User: A leucine sits exposed on a helix of my target, with charged residues around it. The target is a bacterial protein containing a HicB-like antitoxin domain, and the binder is a nanobody.

Target sequence: MKIEYPAIFDPADEGGYTITFSDFPEAISEGDTIEEANYNAIEVLDLTLKSRMEDNEIIPLPHSESGGNVHMIAPDVNIQAALLVKLNRGDRKFSDLARTLGTSWPAVSRLEDPKHWPSLRQLDKIAAALGKRLVLSLE

Starting nanobody: QLQLVESGGGLVQAGGSMRLSCAASGFTLKKYSGWHRQAPGKQRELVAKILEDVARYDDSVKGRFTISRDNTKNTVYLQMNSLKVEDTAVYYCAALVRVGGIVDRYWGQGTQVTVSS

Modelled complex:
């Protein structure tokens, strides 16, 4: 699972862009250049995801979309890490994962908190407990 | 120093109206602002939030409360109409701010709203 969401960069009359996310109606922004639009898309997505996660609102599953105006936007890495755990855990109990990992359930639940910055070792262990393999890349 | 200061709370009769204000200092309220409330013995809950120009509301206040932002005054407002006794709570202003590459939530100290029958 790759934590990224499609953004639509619609050209404006003066050569700028309007930025929207089909998964997040509240995530609207703009930029004067493509570089500025990419930066602002990341920021509005970060704010949207952090707000929804802290308010216990639904986070749509990531999906890929293609098109000339489509840009795939990834949030900050701490939000990516929290969502990887959250969306792959599904209906499994924190207590069951904690038993598998030899730790407490609060320690496991903190891995879904975007304020928590887990170690690579913690991420590797939780991925294995979920029957997954952690794969890292720089793009 | 980043600060959020709420004002405008107090005592109001059921059916009445009240407007809360939250002024920010040390940063600009350009992106996210919100209002939460905490009634005695209950957990803090979302009331309203605004991200950029898009507002969202809890179902319990939808149609009665309006969140707005005045960028020139660096202030977010909560207009509360048709107030009910169950709206009695401490109301907290919230902002999400990026500081040093990290987005964190900042809270005000709260303002009491008491709705009498």
């Amino acid at each position: 699972m790759k934590i990224e969401y499609p953004a639509i960069f619609d050209p404006a009359d003066e050569g700028g862009y309007t930025i929207t996310f089909s998964d997040f109606p509240e995530a609207i922004s703009e930029g004067d250049t493509i570089e500025e639009a990419n930066y602002n898309a990341i920021e509005v997505l970060d704010l949207t995801l952090k707000s929804r996660m802290e308010d216990n609102e639904i986070i749509p599953l990531p999906h890929s979309e293609s098109g000339g105006n489509v840009h795939m936007i990834a949030p900050d890495v701490n939000i990516q890490a929290a969502l990887l755990v959250k969306l792959n855990r599904g209906d499994r109990k924190f207590s069951d994962l904690a038993r598998t990992l030899g730790t407490s359930w609060p320690a496991v639940s903190r891995l879904e908190d975007p304020k928590h910055w887990p170690s690579l070792r913690q991420l590797d262990k939780i991925a294995a407990a979920l029957g997954k393999r952690l794969v890292l890349s720089l793009e | 120093q980043l600060q959020l200061v709420e004002s405008g709370g107090g005592l109001v009769q059921a059916g009445g109206s009240m407007r809360l204000s939250c002024a920010a200092s040390g940063f600009t309220l350009k992106k996210y602002s919100g209002w939460h409330r905490q009634a005695p013995g209950k957990q803090r809950e979302l009331v309203a939030k605004i991200l950029e120009d898009v507002a969202r509301y809890d179902d319990s206040v939808k149609g009665r409360f309006t969140i707005s932002r005045d960028n020139t005054k660096n202030t977010v407002y909560l207009q509360m109409n048709s107030l009910k006794v169950e709206d009695t709570a401490v109301y907290y202003c919230a902002a999400l701010v990026r500081v040093g590459g990290i987005v964190d939530r900042y809270w005000g100290q709260g303002t009491q709203v008491t709705v009498s029958s």

How do they meet?

Advisor: That leucine is target L47, and the binder's K31, L51 and L96 lie against it. Nearby, binder K49, R56, R98 and R105 form salt bridges with acidic target residues. Numbering is sequential along each chain, not by an antibody scheme. All structures and binding effects here are predicted, not measured.

User: What does R105K do?

Advisor: Binder R105, in CDR3, rests against target E54 and forms salt bridges with E54 and D55. The lysine design underperforms the start in silico. It has no reliable pose, but since the charge is kept, arginine's reach or broad guanidinium group may matter.

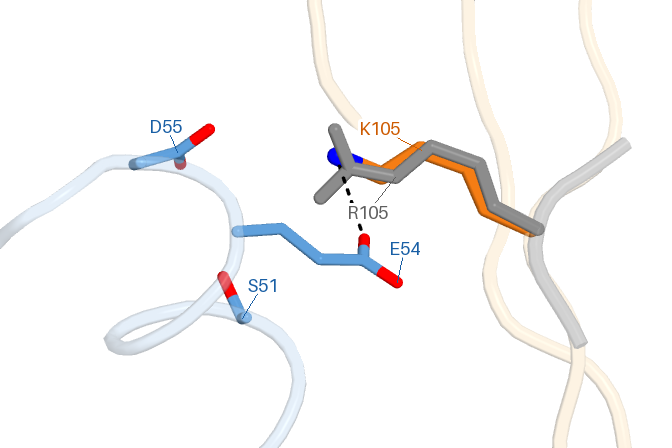
R105K near target S51, E54 and D55, with the old side chain gray, the new one orange and target residues blue. Only one of the repeated predictions is pictured each time, with dashes for its possible hydrogen bonds; the discussion ignores those that don't recur across predictions.

User: And L51K?

Advisor: In CDR2, L51 contacts target V44, L47 and T48. This design underperforms in silico, so the start remains the working design. Its placement is uncertain, though a charge probably suits this largely nonpolar patch poorly.

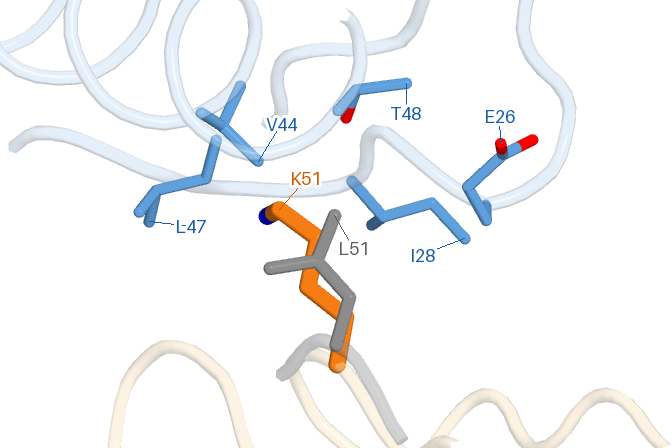
L51K laid onto the earlier pose, with target E26, I28, V44, L47 and T48.

User: What about L96M?

Advisor: L96 in CDR3 lies against target L47, K50 and S51. Methionine outperforms it in silico by a wide margin, and this becomes the working design. M96 keeps the same partners. Elsewhere, binder D104 gains a salt bridge to target K50, while binder K31 leaves L47 and binder L51 leaves V44. A flexible, unbranched chain may settle better against the helix.

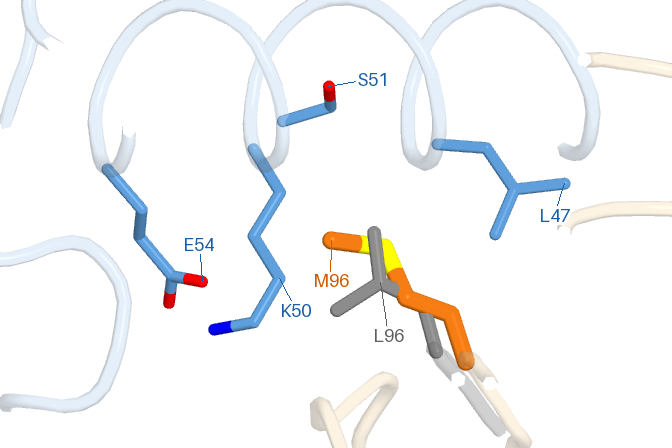
L96M with target L47, K50, S51 and E54.

User: How does G101K fare?

Advisor: G101, also in CDR3, only grazes target D76. In silico, the change greatly underperforms the working design. Lysine still just grazes D76, while binder K31 and V103 gain contact with target L47, and binder D104 pairs with target K115. These gains don't explain the result; perhaps the loop needs glycine's backbone freedom.

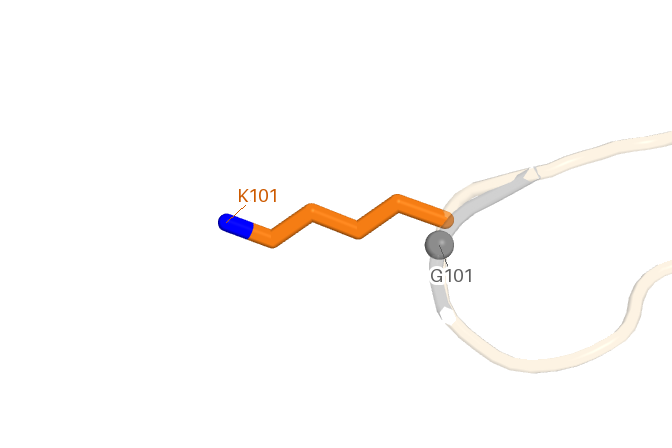
G101K, with no target residue close enough to be drawn.

User: What happens with L51R?

Advisor: Binder L51 now touches target E26, L47 and T48. Arginine underperforms heavily in silico, and no dependable pose emerges. Together with the lysine result, this suggests that a long, positive side chain fits badly here, despite the nearby acid.

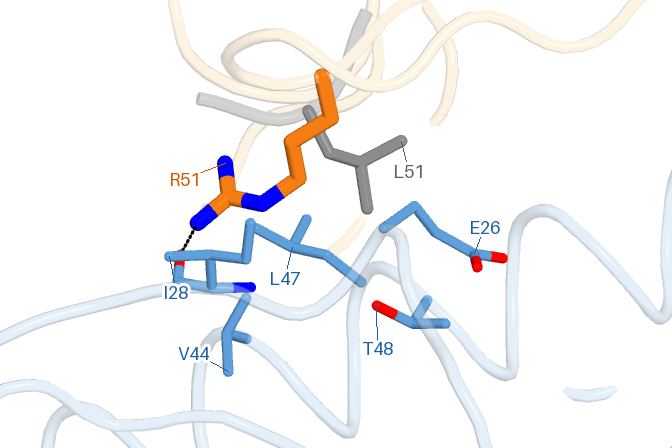
L51R with target E26, I28, V44, L47 and T48.

User: And V103L?

Advisor: V103 in CDR3 leans on target K50 and makes a backbone hydrogen bond to it. The leucine design outperforms the working design in silico and replaces it. L103 contacts target D46, L47 and K50, although the hydrogen bond and binder D104's bridge to K50 are gone. Covering more of the helix plausibly outweighs those losses.

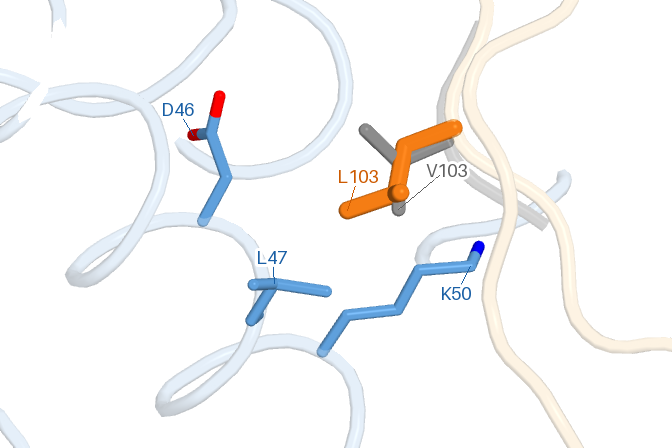
V103L with target D46, L47 and K50.

User: What about R105A?

Advisor: Here R105 pairs with target E54 and D55. With alanine, the design underperforms by a large margin in silico. It cannot be placed with confidence, but a methyl group can form neither salt bridge, which is the likely cost.

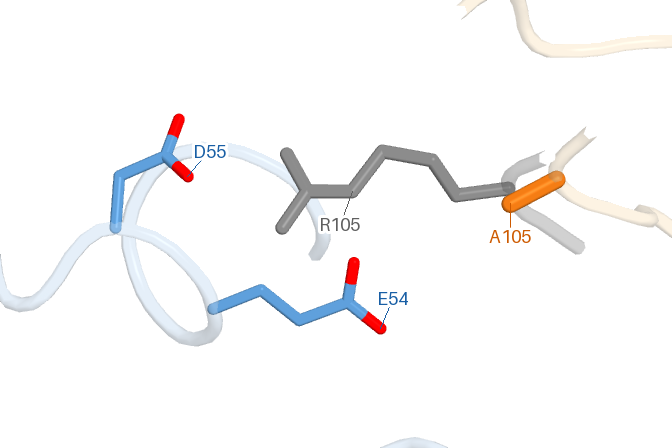
R105A laid onto the earlier pose, with target E54 and D55.

User: What does R98T do?

Advisor: From CDR3, R98 forms salt bridges with target E43, D46 and D76. Threonine underperforms it in silico. T98 holds no steady contact with the target, although binder K31 now touches E43. A short, neutral side chain presumably cannot engage this acidic cluster.

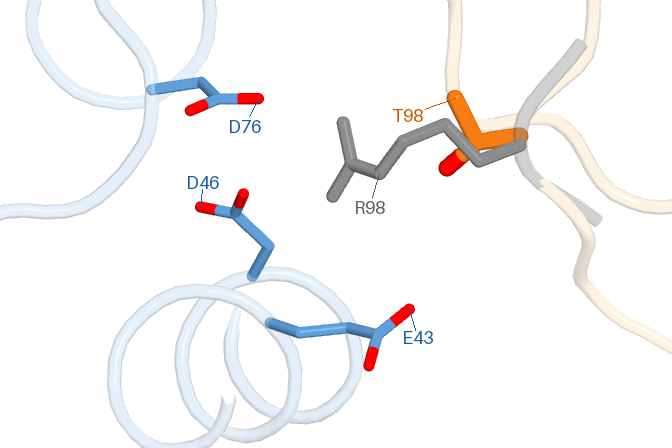
R98T with target E43, D46 and D76.

User: And R98H?

Advisor: This replaces the same arginine, with its bridges to target E43, D46 and D76. The design underperforms in silico, and histidine finds no lasting partner. It is shorter than arginine and mostly uncharged at neutral pH, so both changes point to a need for reach and positive charge.

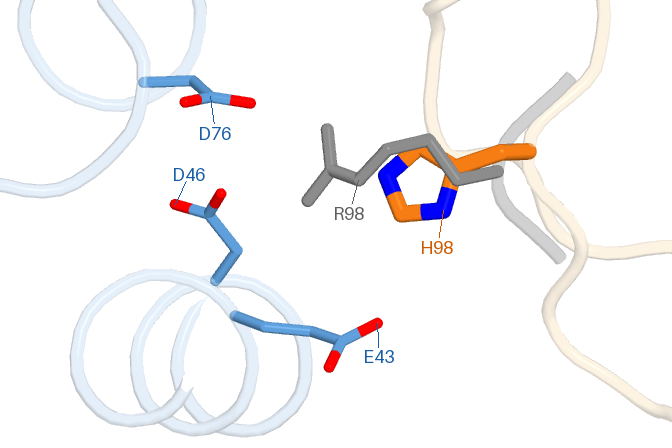
R98H with target E43, D46 and D76.

User: How about D104N?

Advisor: In the working design, D104 of CDR3 only brushes target K50 and K115. Asparagine underperforms sharply in silico and leaves the pose unresolved. Such faint contacts don't account for so large an effect.

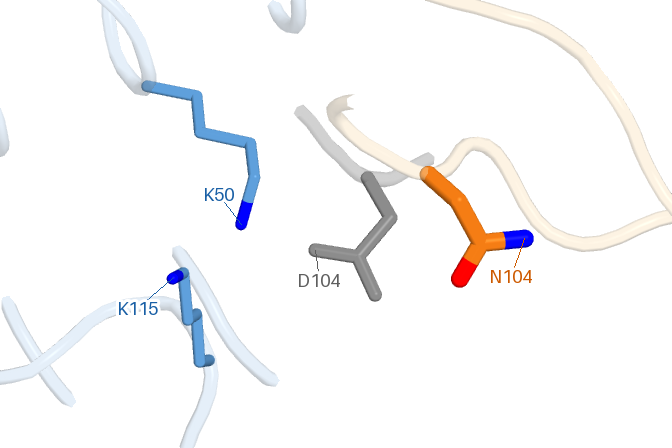
D104N laid onto the earlier pose, with target K50 and K115.

User: What happens with Y32S?

Advisor: Y32 in CDR1 rests on target S51. In silico, the serine design greatly underperforms. There is no trustworthy pose to inspect, but removing the aromatic ring may leave a gap at the interface or take support from neighboring binder loops.

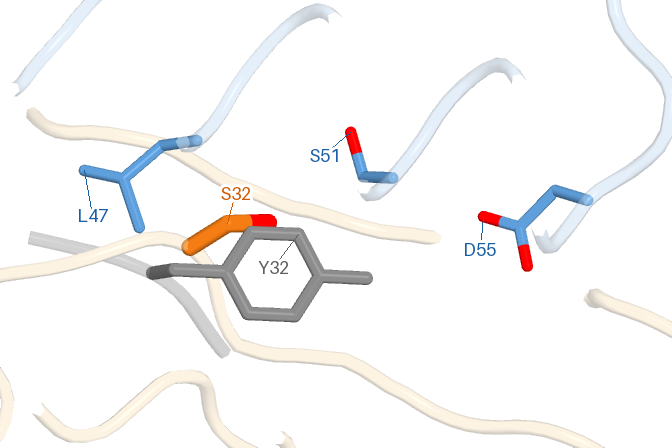
Y32S laid onto the earlier pose, with target L47, S51 and D55.

User: And R56V?

Advisor: R56 in CDR2 lies against target E26 and forms salt bridges with E26 and E57, while sitting close to the positive target R52. Valine outperforms it in silico and joins the working design. V56 still touches E26. Binder K31 gains contact with target E43, and binder Y32 and E52 gain hydrogen bonds to target S51 and S29 respectively, while binder K49 loses its bridge to D55. Relief from repulsion by R52, along with these adjustments, may more than repay the lost salt bridges.

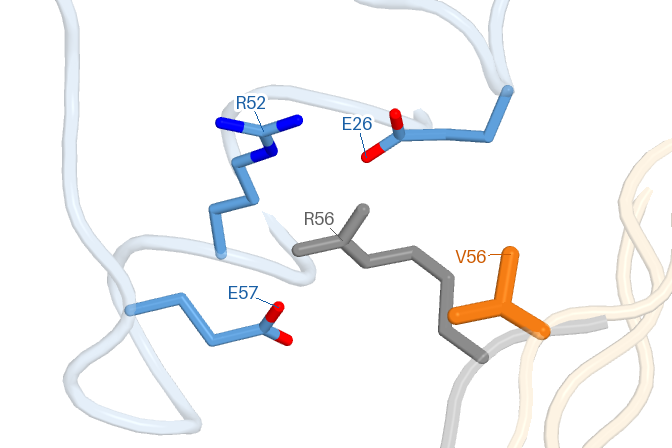
R56V with target E26, R52 and E57.

User: What about M96W?

Advisor: Binder M96 sits against target L47, K50 and S51. Tryptophan underperforms it by a wide margin in silico. W96 keeps those partners and adds E54, while binder K31 regains L47 and binder E52 loses its packing against target S29. The bulky, rigid ring probably shifts the surrounding fit, so touching more of the target need not help.

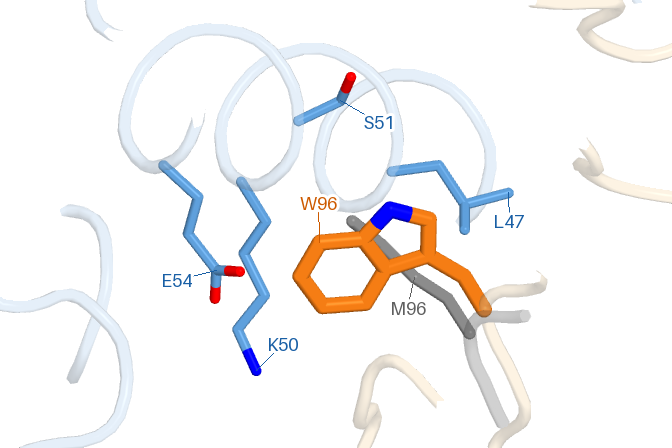
M96W with target L47, K50, S51 and E54.

User: How does D104L fare?

Advisor: Binder D104 now lies near target E54, another negative charge. The design comes out about level in silico, so the working design keeps aspartate. Leucine only skims target K50 and K115. The negative charge seems dispensable in this setting, which leaves the earlier asparagine result unexplained.

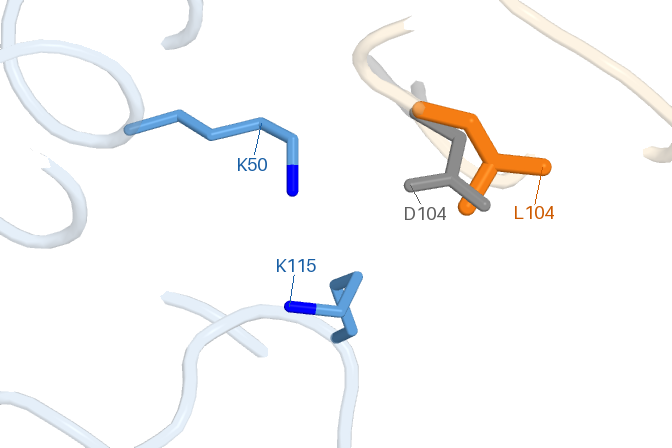
D104L with target K50 and K115.

User: And R105K on the current working design?

Advisor: R105 lies against target E54 and bridges to both E54 and D55. As it does on the start, lysine underperforms in silico. It keeps only the E54 bridge. Binder K31 also trades its bridge to target E43 for contact with L47, and binder Y32 loses its hydrogen bond to S51. Arginine appears better able to span both acids.

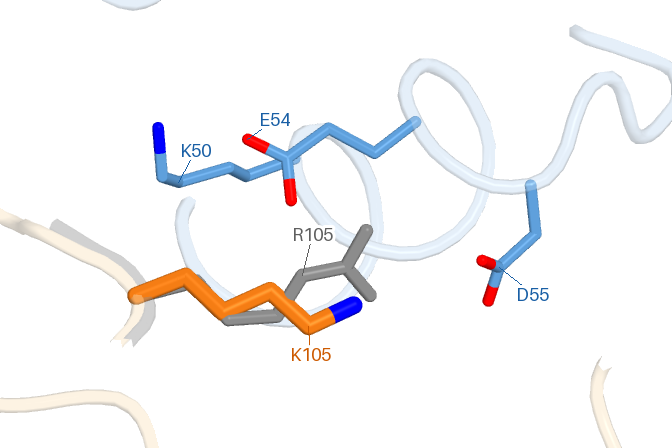
R105K with target K50, E54 and D55.

User: Which design ranks highest overall?

Advisor: The one carrying L96M+V103L+R56V, which far outperforms the start in silico and has a confidently predicted interface.

Its sequence: QLQLVESGGGLVQAGGSMRLSCAASGFTLKKYSGWHRQAPGKQRELVAKILEDVAVYDDSVKGRFTISRDNTKNTVYLQMNSLKVEDTAVYYCAAMVRVGGILDRYWGQGTQVTVSS

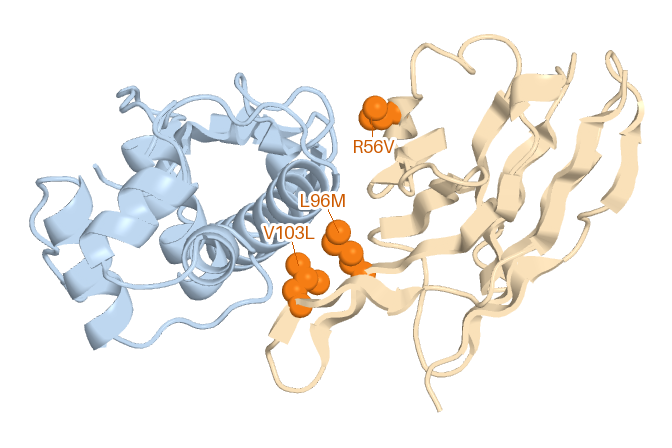
The whole final complex, with the target pale blue, the binder pale orange and the side chains changed by L96M+V103L+R56V as orange spheres.

User: So what does this target want from a binder?

Advisor: The predictions favor medium-sized nonpolar side chains around target L47: leucine at binder positions 51 and 103, and methionine at 96. Beside them, binder Y32 meets target S51 with both packing and a hydrogen bond. For the acidic flanks they favor arginine, at binder position 98 for target E43, D46 and D76, and at 105 for E54 and D55. At binder position 56, where arginine comes close to target R52, they prefer valine.

They disfavor a positive charge at binder position 51, tryptophan at 96, serine at 32 and the shorter replacements tried for either arginine, including lysine at 105. Lysine in place of G101 and asparagine in place of D104 are also predicted to hurt, for reasons the contacts leave open.